The target is a putative gamma-glutamylcyclotransferase from Periconia.

Target sequence: MGAQPHTAFFYGTLMSPTVLALALQAPKSKDLNPTPAVLPAYTRRRVQNAAYPAIIPSTSSHSVQGMLISGLSDADIKALDRFEGDEYQRVEVKVRVVSSLSSASSQSAEGEGEEVEAETYIWIAGEDHLEDEEWDFERFVKEEMGGFLAGEGL

Starting binder sequence: SEEEGLSEEEREALRALMRLYAEYFGGEPREEEAFERAAARDFRYMREEGDMDALLRAAEESPEAAFSVFASEWQERHRERRRRRRRREQ

The predicted pose of the binder on its target:
């Protein structure tokens, strides 16, 4: 008798299969099938003095590209809650599946693809701790992930 | 190399983690190099401040067991880094 699985929307460092596996404490990320998706009416910003991002609610002209992961157990969610800590809150959202993140980066994916209910982590530690700069995953992988993993930065 | 300063047993554990990494996540040299550097650095920390014996025993059982112990130690350090950030902002 298994627990009912969870579906989560990841928009930050957890989009790296390496970081996700570390957060879940198991290399099972290859058994998880990520699906590109877009979260409307949120904006993604860099956290001050950190390599990781946060999202906050915004107008419908903004959206956040990310990945859906389904099949997460209750234990997986507890591990993610511990990883994200008390600066984030896990909330229910609706996201729209897209064919690729490159089509999502053309902006507005509204009215396309399946709408899916998911959980995600939103910032609750105050907007004054966020930069106006949007956080970029490719830049993180290229320039910051090594330090993030090695503990050389935040 | 990232193996400098490690015992033979520690180097064997690092190689096991790198083989598991390549099997599960491989293909990108930059990510592989970043993970290896992180693992080697955390091995040095675990020898001094963590539970390196637990990792070495787990590595004798399987690469997956070693990964689980490594990930648990990595998470403790990640939480510590976040606490340091918050202290500097206070």
């Amino acid at each position: 008798m298994g627990a009912q699985p969870h579906t989560a929307f990841f928009y930050g460092t957890l989009m790296s299969p390496t970081v996700l596996a570390l957060a879940l404490q198991a290399p099972k990320s290859k058994d998880l099938n990520p699906t590109p998706a877009v979260l409307p009416a949120y904006t993604r910003r860099r956290v001050q003095n950190a390599a990781y991002p946060a999202i906050i609610p915004s107008t419908s002209s903004h959206s956040v590209q990310g990945m859906l992961i389904s099949g997460l157990s209750d234990a997986d969610i507890k591990a993610l809650d511990r990883f994200e800590g008390d600066e984030y809150q896990r909330v229910e959202v609706k996201v729209r599946v897209v064919s690729s993140l490159s089509s999502a980066s053309s902006q507005s994916a509204e009215g396309e693809g399946e709408e899916v209910e998911a959980e995600t982590y939103i910032w609750i530690a105050g907007e004054d701790h966020l930069e106006d700069e949007e956080w970029d995953f490719e830049r993180f992988v290229k320039e910051e992930m090594g330090g993030f993993l090695a503990g050389e930065g935040l | 190399s990232e193996e400098e300063g490690l015992s033979e047993e520690e180097r064997e554990a690092l190689r096991a983690l790198m083989r598991l990494y390549a099997e599960y996540f491989g293909g990108e040299p930059r990510e592989e190099e970043a993970f290896e550097r992180a693992a080697a650095r955390d091995f040095r920390y675990m020898r001094e401040e963590g539970d390196m014996d637990a990792l070495l025993r787990a590595a004798e059982e399987s690469p997956e067991a070693a990964f689980s112990v490594f990930a648990s130690e990595w998470q403790e350090r990640h939480r510590e880094r976040r606490r340091r950030r918050r202290r500097r902002e206070q």

All structures and effects described here come from computation, and none was measured in an experiment.

What does R88->E, near the end of the binder's helix 4, do to binding?

Result: The mutant is predicted to bind better and becomes the baseline. R88 only grazes the target's L154, and E88 makes no lasting contact, so any benefit is probably indirect, perhaps from reducing the positive charge of an arginine-rich tail. Nearby, binder R81 trades a hydrogen bond to the backbone of target F148 for contact with L154, and binder R82 gains a hydrogen bond to target Y52.

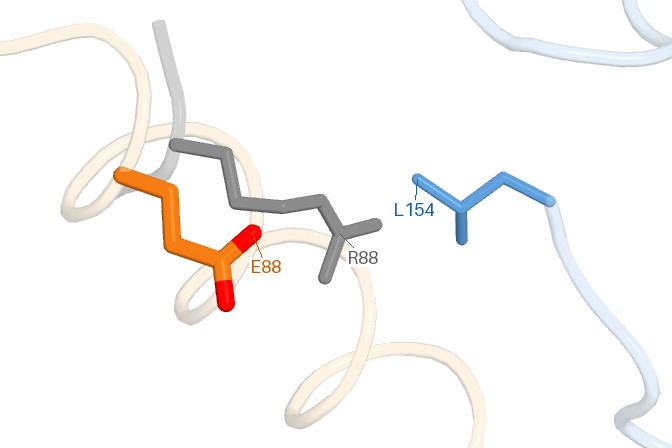
R88->E beside target L154, with the old side chain in gray, the new one in orange and target residues in blue. Throughout, dashed lines are the polar contacts of just the one model drawn; the text counts only contacts that most of the models share.

How does the baseline respond to E64->D in helix 4?

Result: Predicted binding is about the same, and the mutation is not kept. The shorter aspartate keeps the negative charge and rests against the target's P27, which glutamate only brushes. Elsewhere, binder R41 loses its salt bridge to target E152, which may offset any gain.

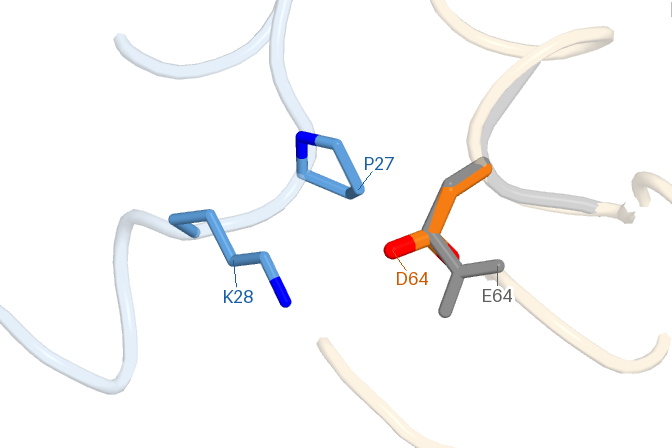
E64->D with target P27 and K28.

What happens with R81->Y, also in helix 4?

Result: This mutant is predicted to bind worse, so R81 stays. The arginine lies along the target's G151 and L154 and hydrogen-bonds to the backbone of G153. Tyrosine gives these up to touch Y52 and E152. A rigid ring seems less suited to the target's terminal loop than a flexible chain that can reach backbone carbonyls.

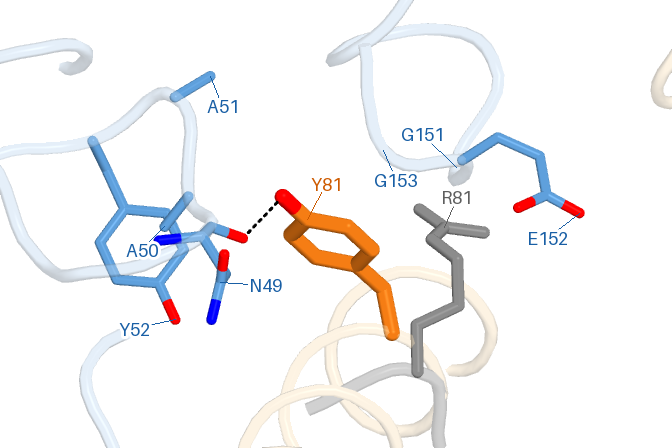
R81->Y among target Y52, G151, E152 and G153.

What is the effect of pairing A71->G with S72->A in the middle of helix 4?

Result: The pair is predicted to bind worse and is dropped. A71 fits its methyl group against the target's L22 and Q25, which glycine hardly reaches. Position 72 only skims Q25 with either residue. Glycine removes packing and tends to destabilize helices, making it the likelier cause, though the mutations are not tested separately.

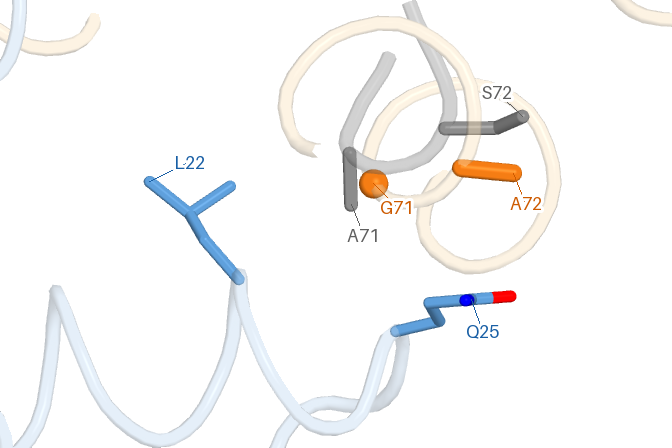
A71->G and S72->A next to target L22 and Q25.

How does a mutant with F35->Y in helix 2 and S72->Q in helix 4 compare?

Result: It is predicted to bind worse, and the baseline stands. F35 lightly touches the target's T18, L22 and L149, while Y35 holds none of these contacts. Q72, like serine, stays at the fringe of target Q25. A hydroxyl may be unwelcome beside the leucines, but this pair alone cannot establish that.

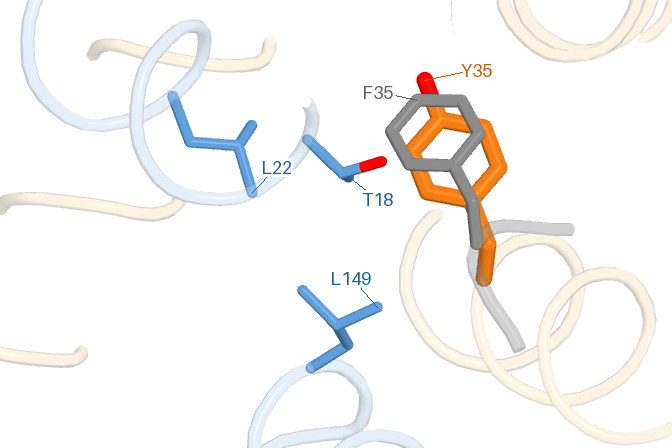
F35->Y with target T18, L22 and L149.

What follows from A38->I in helix 2 together with S72->N?

Result: Binding is predicted to be worse, so neither is adopted. I38 meets the same target residues as alanine, L149 and A150, so its extra bulk finds no new partner. N72 remains marginal to target Q25, and binder S68 loses its hydrogen bond to that residue's backbone. The contacts do not reveal which mutation is responsible.

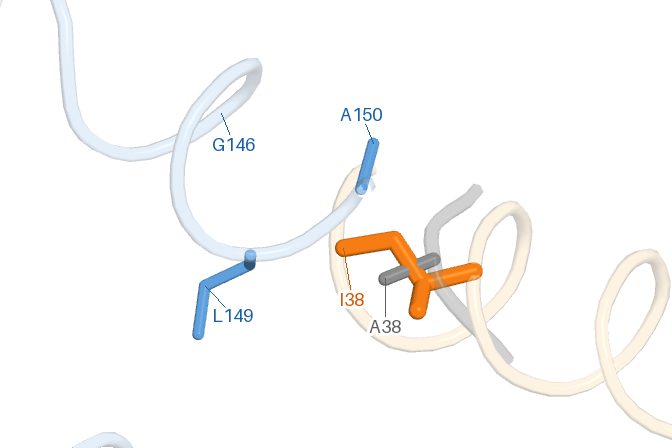
A38->I facing target G146, L149 and A150.

What does F67->I in helix 4 do on its own?

Result: The mutant is predicted to bind far worse, and F67 is retained. The phenyl ring spans the target's A21, L22, Q25, A26 and P27, whereas isoleucine reaches only P27. The binder's helix 1 also loses contacts, from L20, Y24 and F25 to target P27, K30 and P17 respectively. Both side chains are hydrophobic, so the ring's size and flat shape probably matter, both for covering this patch and for supporting its neighbors.

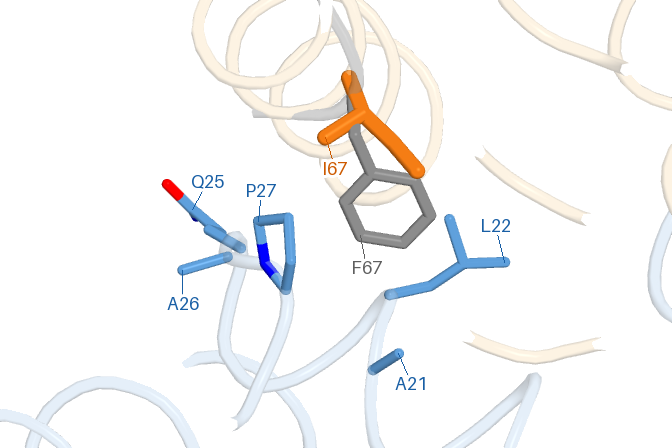
F67->I against target A21, L22, Q25, A26 and P27.

How do S72->A and Q75->V, about a turn apart in helix 4, fare together?

Result: They give a mutant predicted to bind better, and both enter the baseline. Q75 hydrogen-bonds to the backbone of the target's L22 and A23 and touches A23, Q25 and F83. Valine keeps only the F83 contact, while position 72 still just brushes Q25. A compact nonpolar group may suit F83, and hydrogen bonds may be worth little if a polar group must shed water to form them. Alanine also favors helices, so neither mutation can take sole credit.

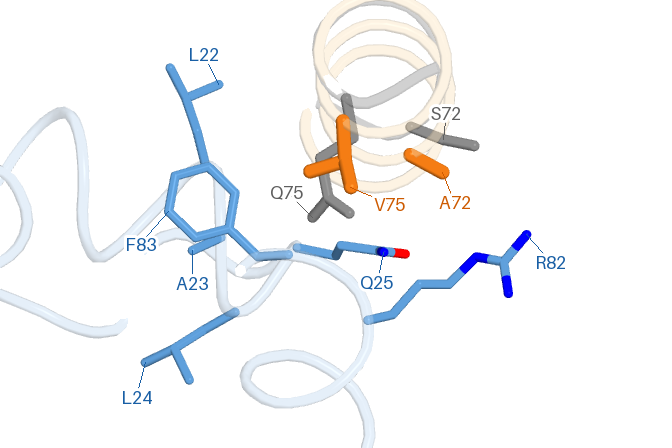
Q75->V and S72->A near target L22, A23, Q25, R82 and F83.

What is the outcome of W74->I with R79->T, both in helix 4?

Result: This combination is predicted to bind far worse and is discarded. W74 nestles among the target's L22, F83 and F148 and hydrogen-bonds to the backbone of L149. Isoleucine, smaller and without a side-chain donor, merely grazes L149. T79 removes a like-charge pairing with target R82, but also the arginine's packing there and its hydrogen bond to the backbone. Losing the indole is probably the larger cost, although it is not isolated.

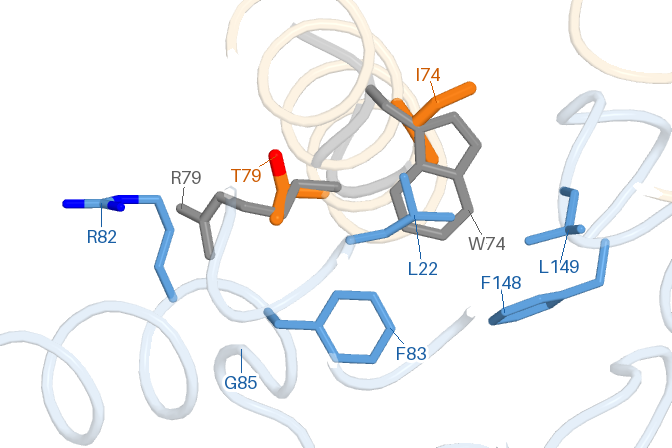
W74->I and R79->T with target L22, R82, F83, F148 and L149.

How does the design respond to F67->N combined with R86->K, further along the same helix?

Result: Predicted binding is far worse, leaving the baseline unchanged. Small, polar N67 loses the target's A21 and L22 and scarcely meets A26 and P27. K86 keeps a salt bridge to target D86 and still touches E87, though it loses the salt bridge there. Given the result with I67, removal of the ring probably explains much of the decline.

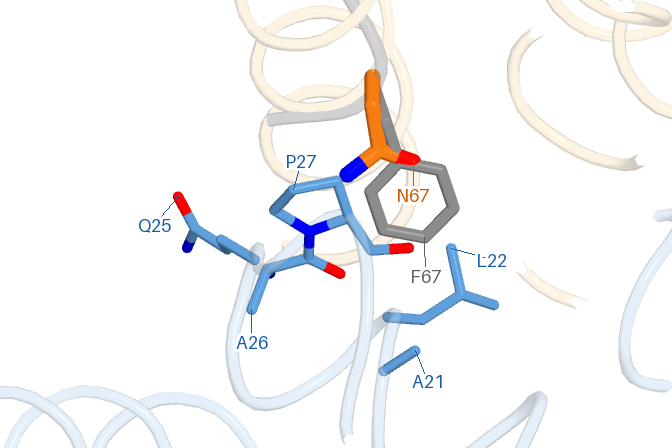
F67->N beside target A21, L22, Q25, A26 and P27.

What do Y24->M in helix 1 and R37->P in helix 2 do?

Result: The mutant is predicted to bind far worse, and neither mutation is carried forward. Y24 lies against the target's P27 and K30, while methionine makes only glancing contacts with T18, A21 and K30. R37 touches target A150 and forms a salt bridge with E152. Proline does neither and may also distort the helix. Either mutation could account for the loss.

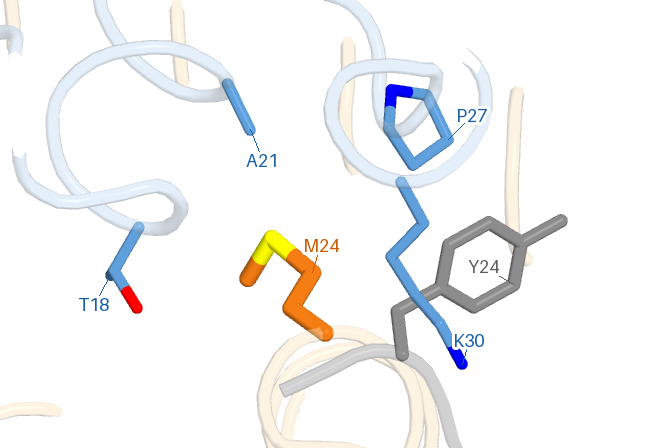
Y24->M with target T18, A21, P27 and K30.

What happens with R85->Y, toward the end of helix 4?

Result: The mutant is predicted to bind about as well as the baseline and is not adopted. R85 hydrogen-bonds to the target's Y52 and the backbone of Q48, forms a salt bridge with E87 and touches L154. Tyrosine keeps L154 and instead rests against N49, hydrogen-bonding to it. This exchange suggests that the position does not require a positive charge.

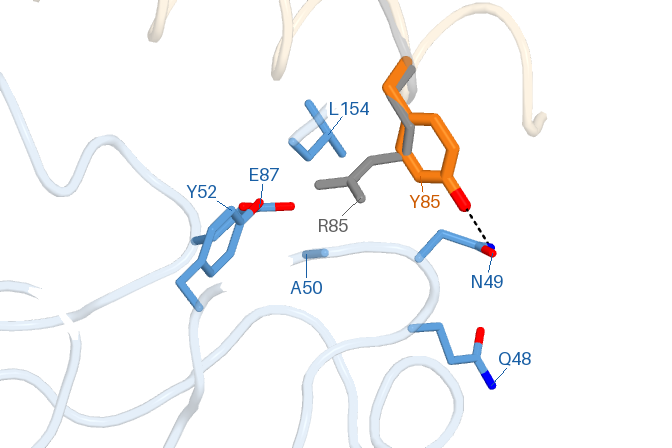
R85->Y among target Q48, N49, Y52, E87 and L154.

How does D42->V in helix 2 work out alongside R85->K?

Result: The pair is predicted to bind better and becomes the baseline. Position 42 has no persistent target contact as either residue. K85 keeps the hydrogen bond to the backbone of target Q48 and the contact with L154, and adds N49, but loses the bonds to Y52 and E87. These contacts do not clearly explain the gain, which could come from either mutation, including an effect of V42 within the binder.

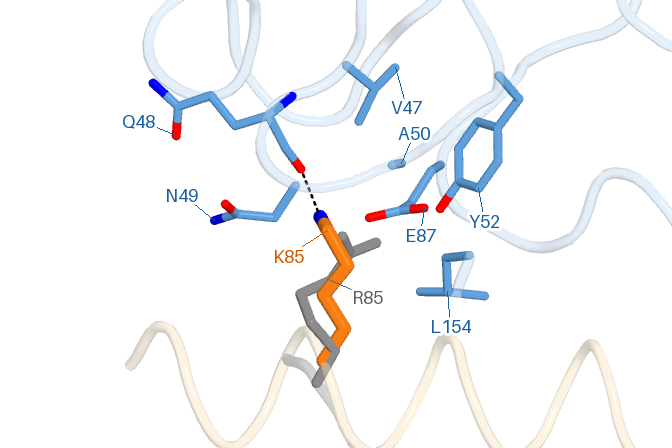
R85->K with target Q48, N49, Y52, E87 and L154.

What is the effect of A72->Q in helix 4?

Result: Predicted binding hardly changes, so A72 remains. Glutamine reaches far enough to lie against the target's Q25, which alanine only skims, but the added contact brings no evident benefit. This tolerance suggests that F35->Y was the costly half of its earlier pairing with Q72, although the baseline has changed since then.

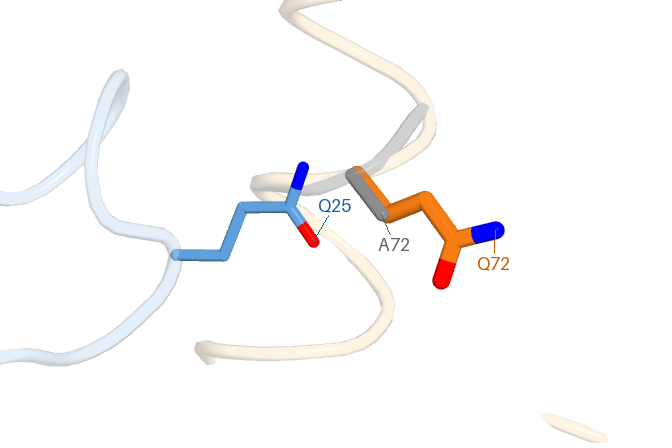
A72->Q next to target Q25.

What does E31->Q do in helix 2?

Result: The mutant and the baseline are predicted to bind about equally, and E31 is kept. Both side chains touch the target's M145, so the contact seems to rely on their shared shape more than on charge. Binder R30 loses a hydrogen bond to the backbone of target K142 without an obvious penalty.

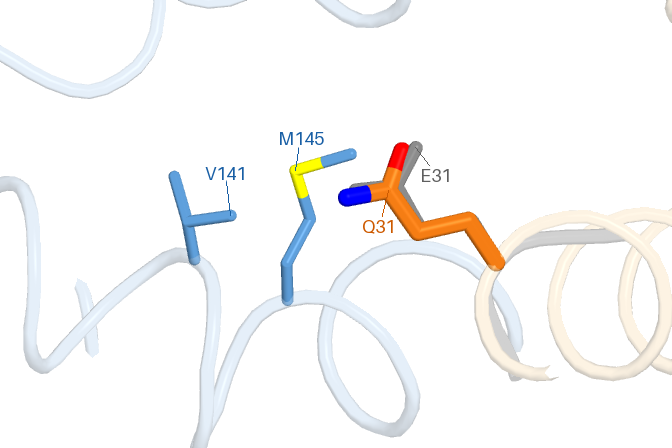
E31->Q near target V141 and M145.

How does R37->I in helix 2 fare with F67->L in helix 4?

Result: This mutant is predicted to bind worse and is set aside. I37 loses the salt bridge to the target's E152 and most of its contact with A150, although binder R41 takes over the bridge. L67 holds target A26 and P27 but misses A21, L22 and Q25. As with isoleucine and asparagine, the smaller side chain covers less of the patch, which probably contributes to the loss.

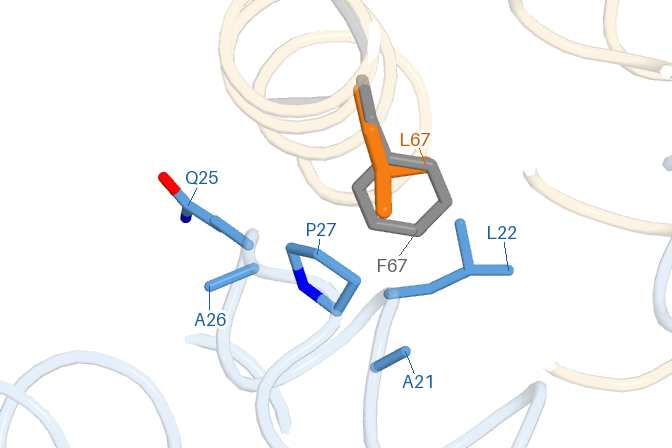
F67->L against target A21, L22, Q25, A26 and P27.

The best design carries D42->V, S72->A, Q75->V, R85->K and R88->E. It is predicted to bind far better than the starting design, and its interface is modelled with confidence.

Final binder sequence: SEEEGLSEEEREALRALMRLYAEYFGGEPREEEAFERAAARVFRYMREEGDMDALLRAAEESPEAAFSVFAAEWVERHRERRRRKRREEQ

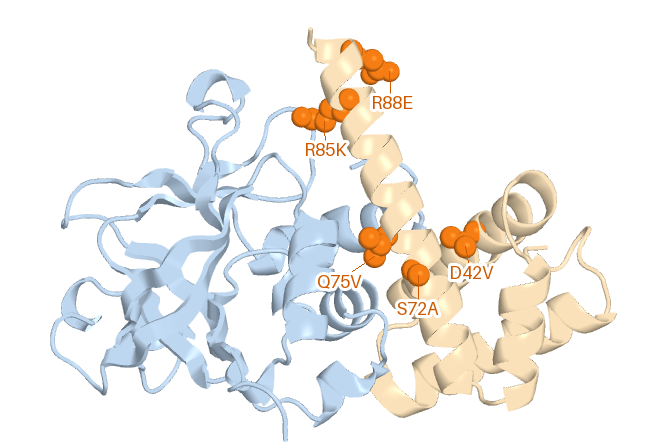
The final complex, with the target in pale blue, the binder in pale orange and the side chains that differ from the start as orange spheres.

For this target, the predictions favor an interface built around large aromatic side chains on the binder's helix 4. F67 covers the target surface from A21 to P27, and every mutant replacing it is predicted to bind worse. W74 sits among target L22, F83, F148 and L149 and supplies a backbone hydrogen bond. Around these, the favored binder has small nonpolar residues at A38, A71 and V75, and aromatic ones at Y24 and F35, though the evidence for these and for W74 comes from paired mutations.

Toward the edge, the predictions favor long, flexible, basic side chains: binder R37 by target E152, R81 along the target's terminal loop and K85 by target Q48 and N49. Binder positions 31, 64, 72 and 85 tolerate the single substitutions tried, while V42 and E88 belong to the best design without steadily touching the target. The changes to avoid are shrinking the central aromatics, putting tyrosine at binder position 81 and, less certainly, adding a hydroxyl at 35, bulk at 38, or glycine or proline within the contacting helices.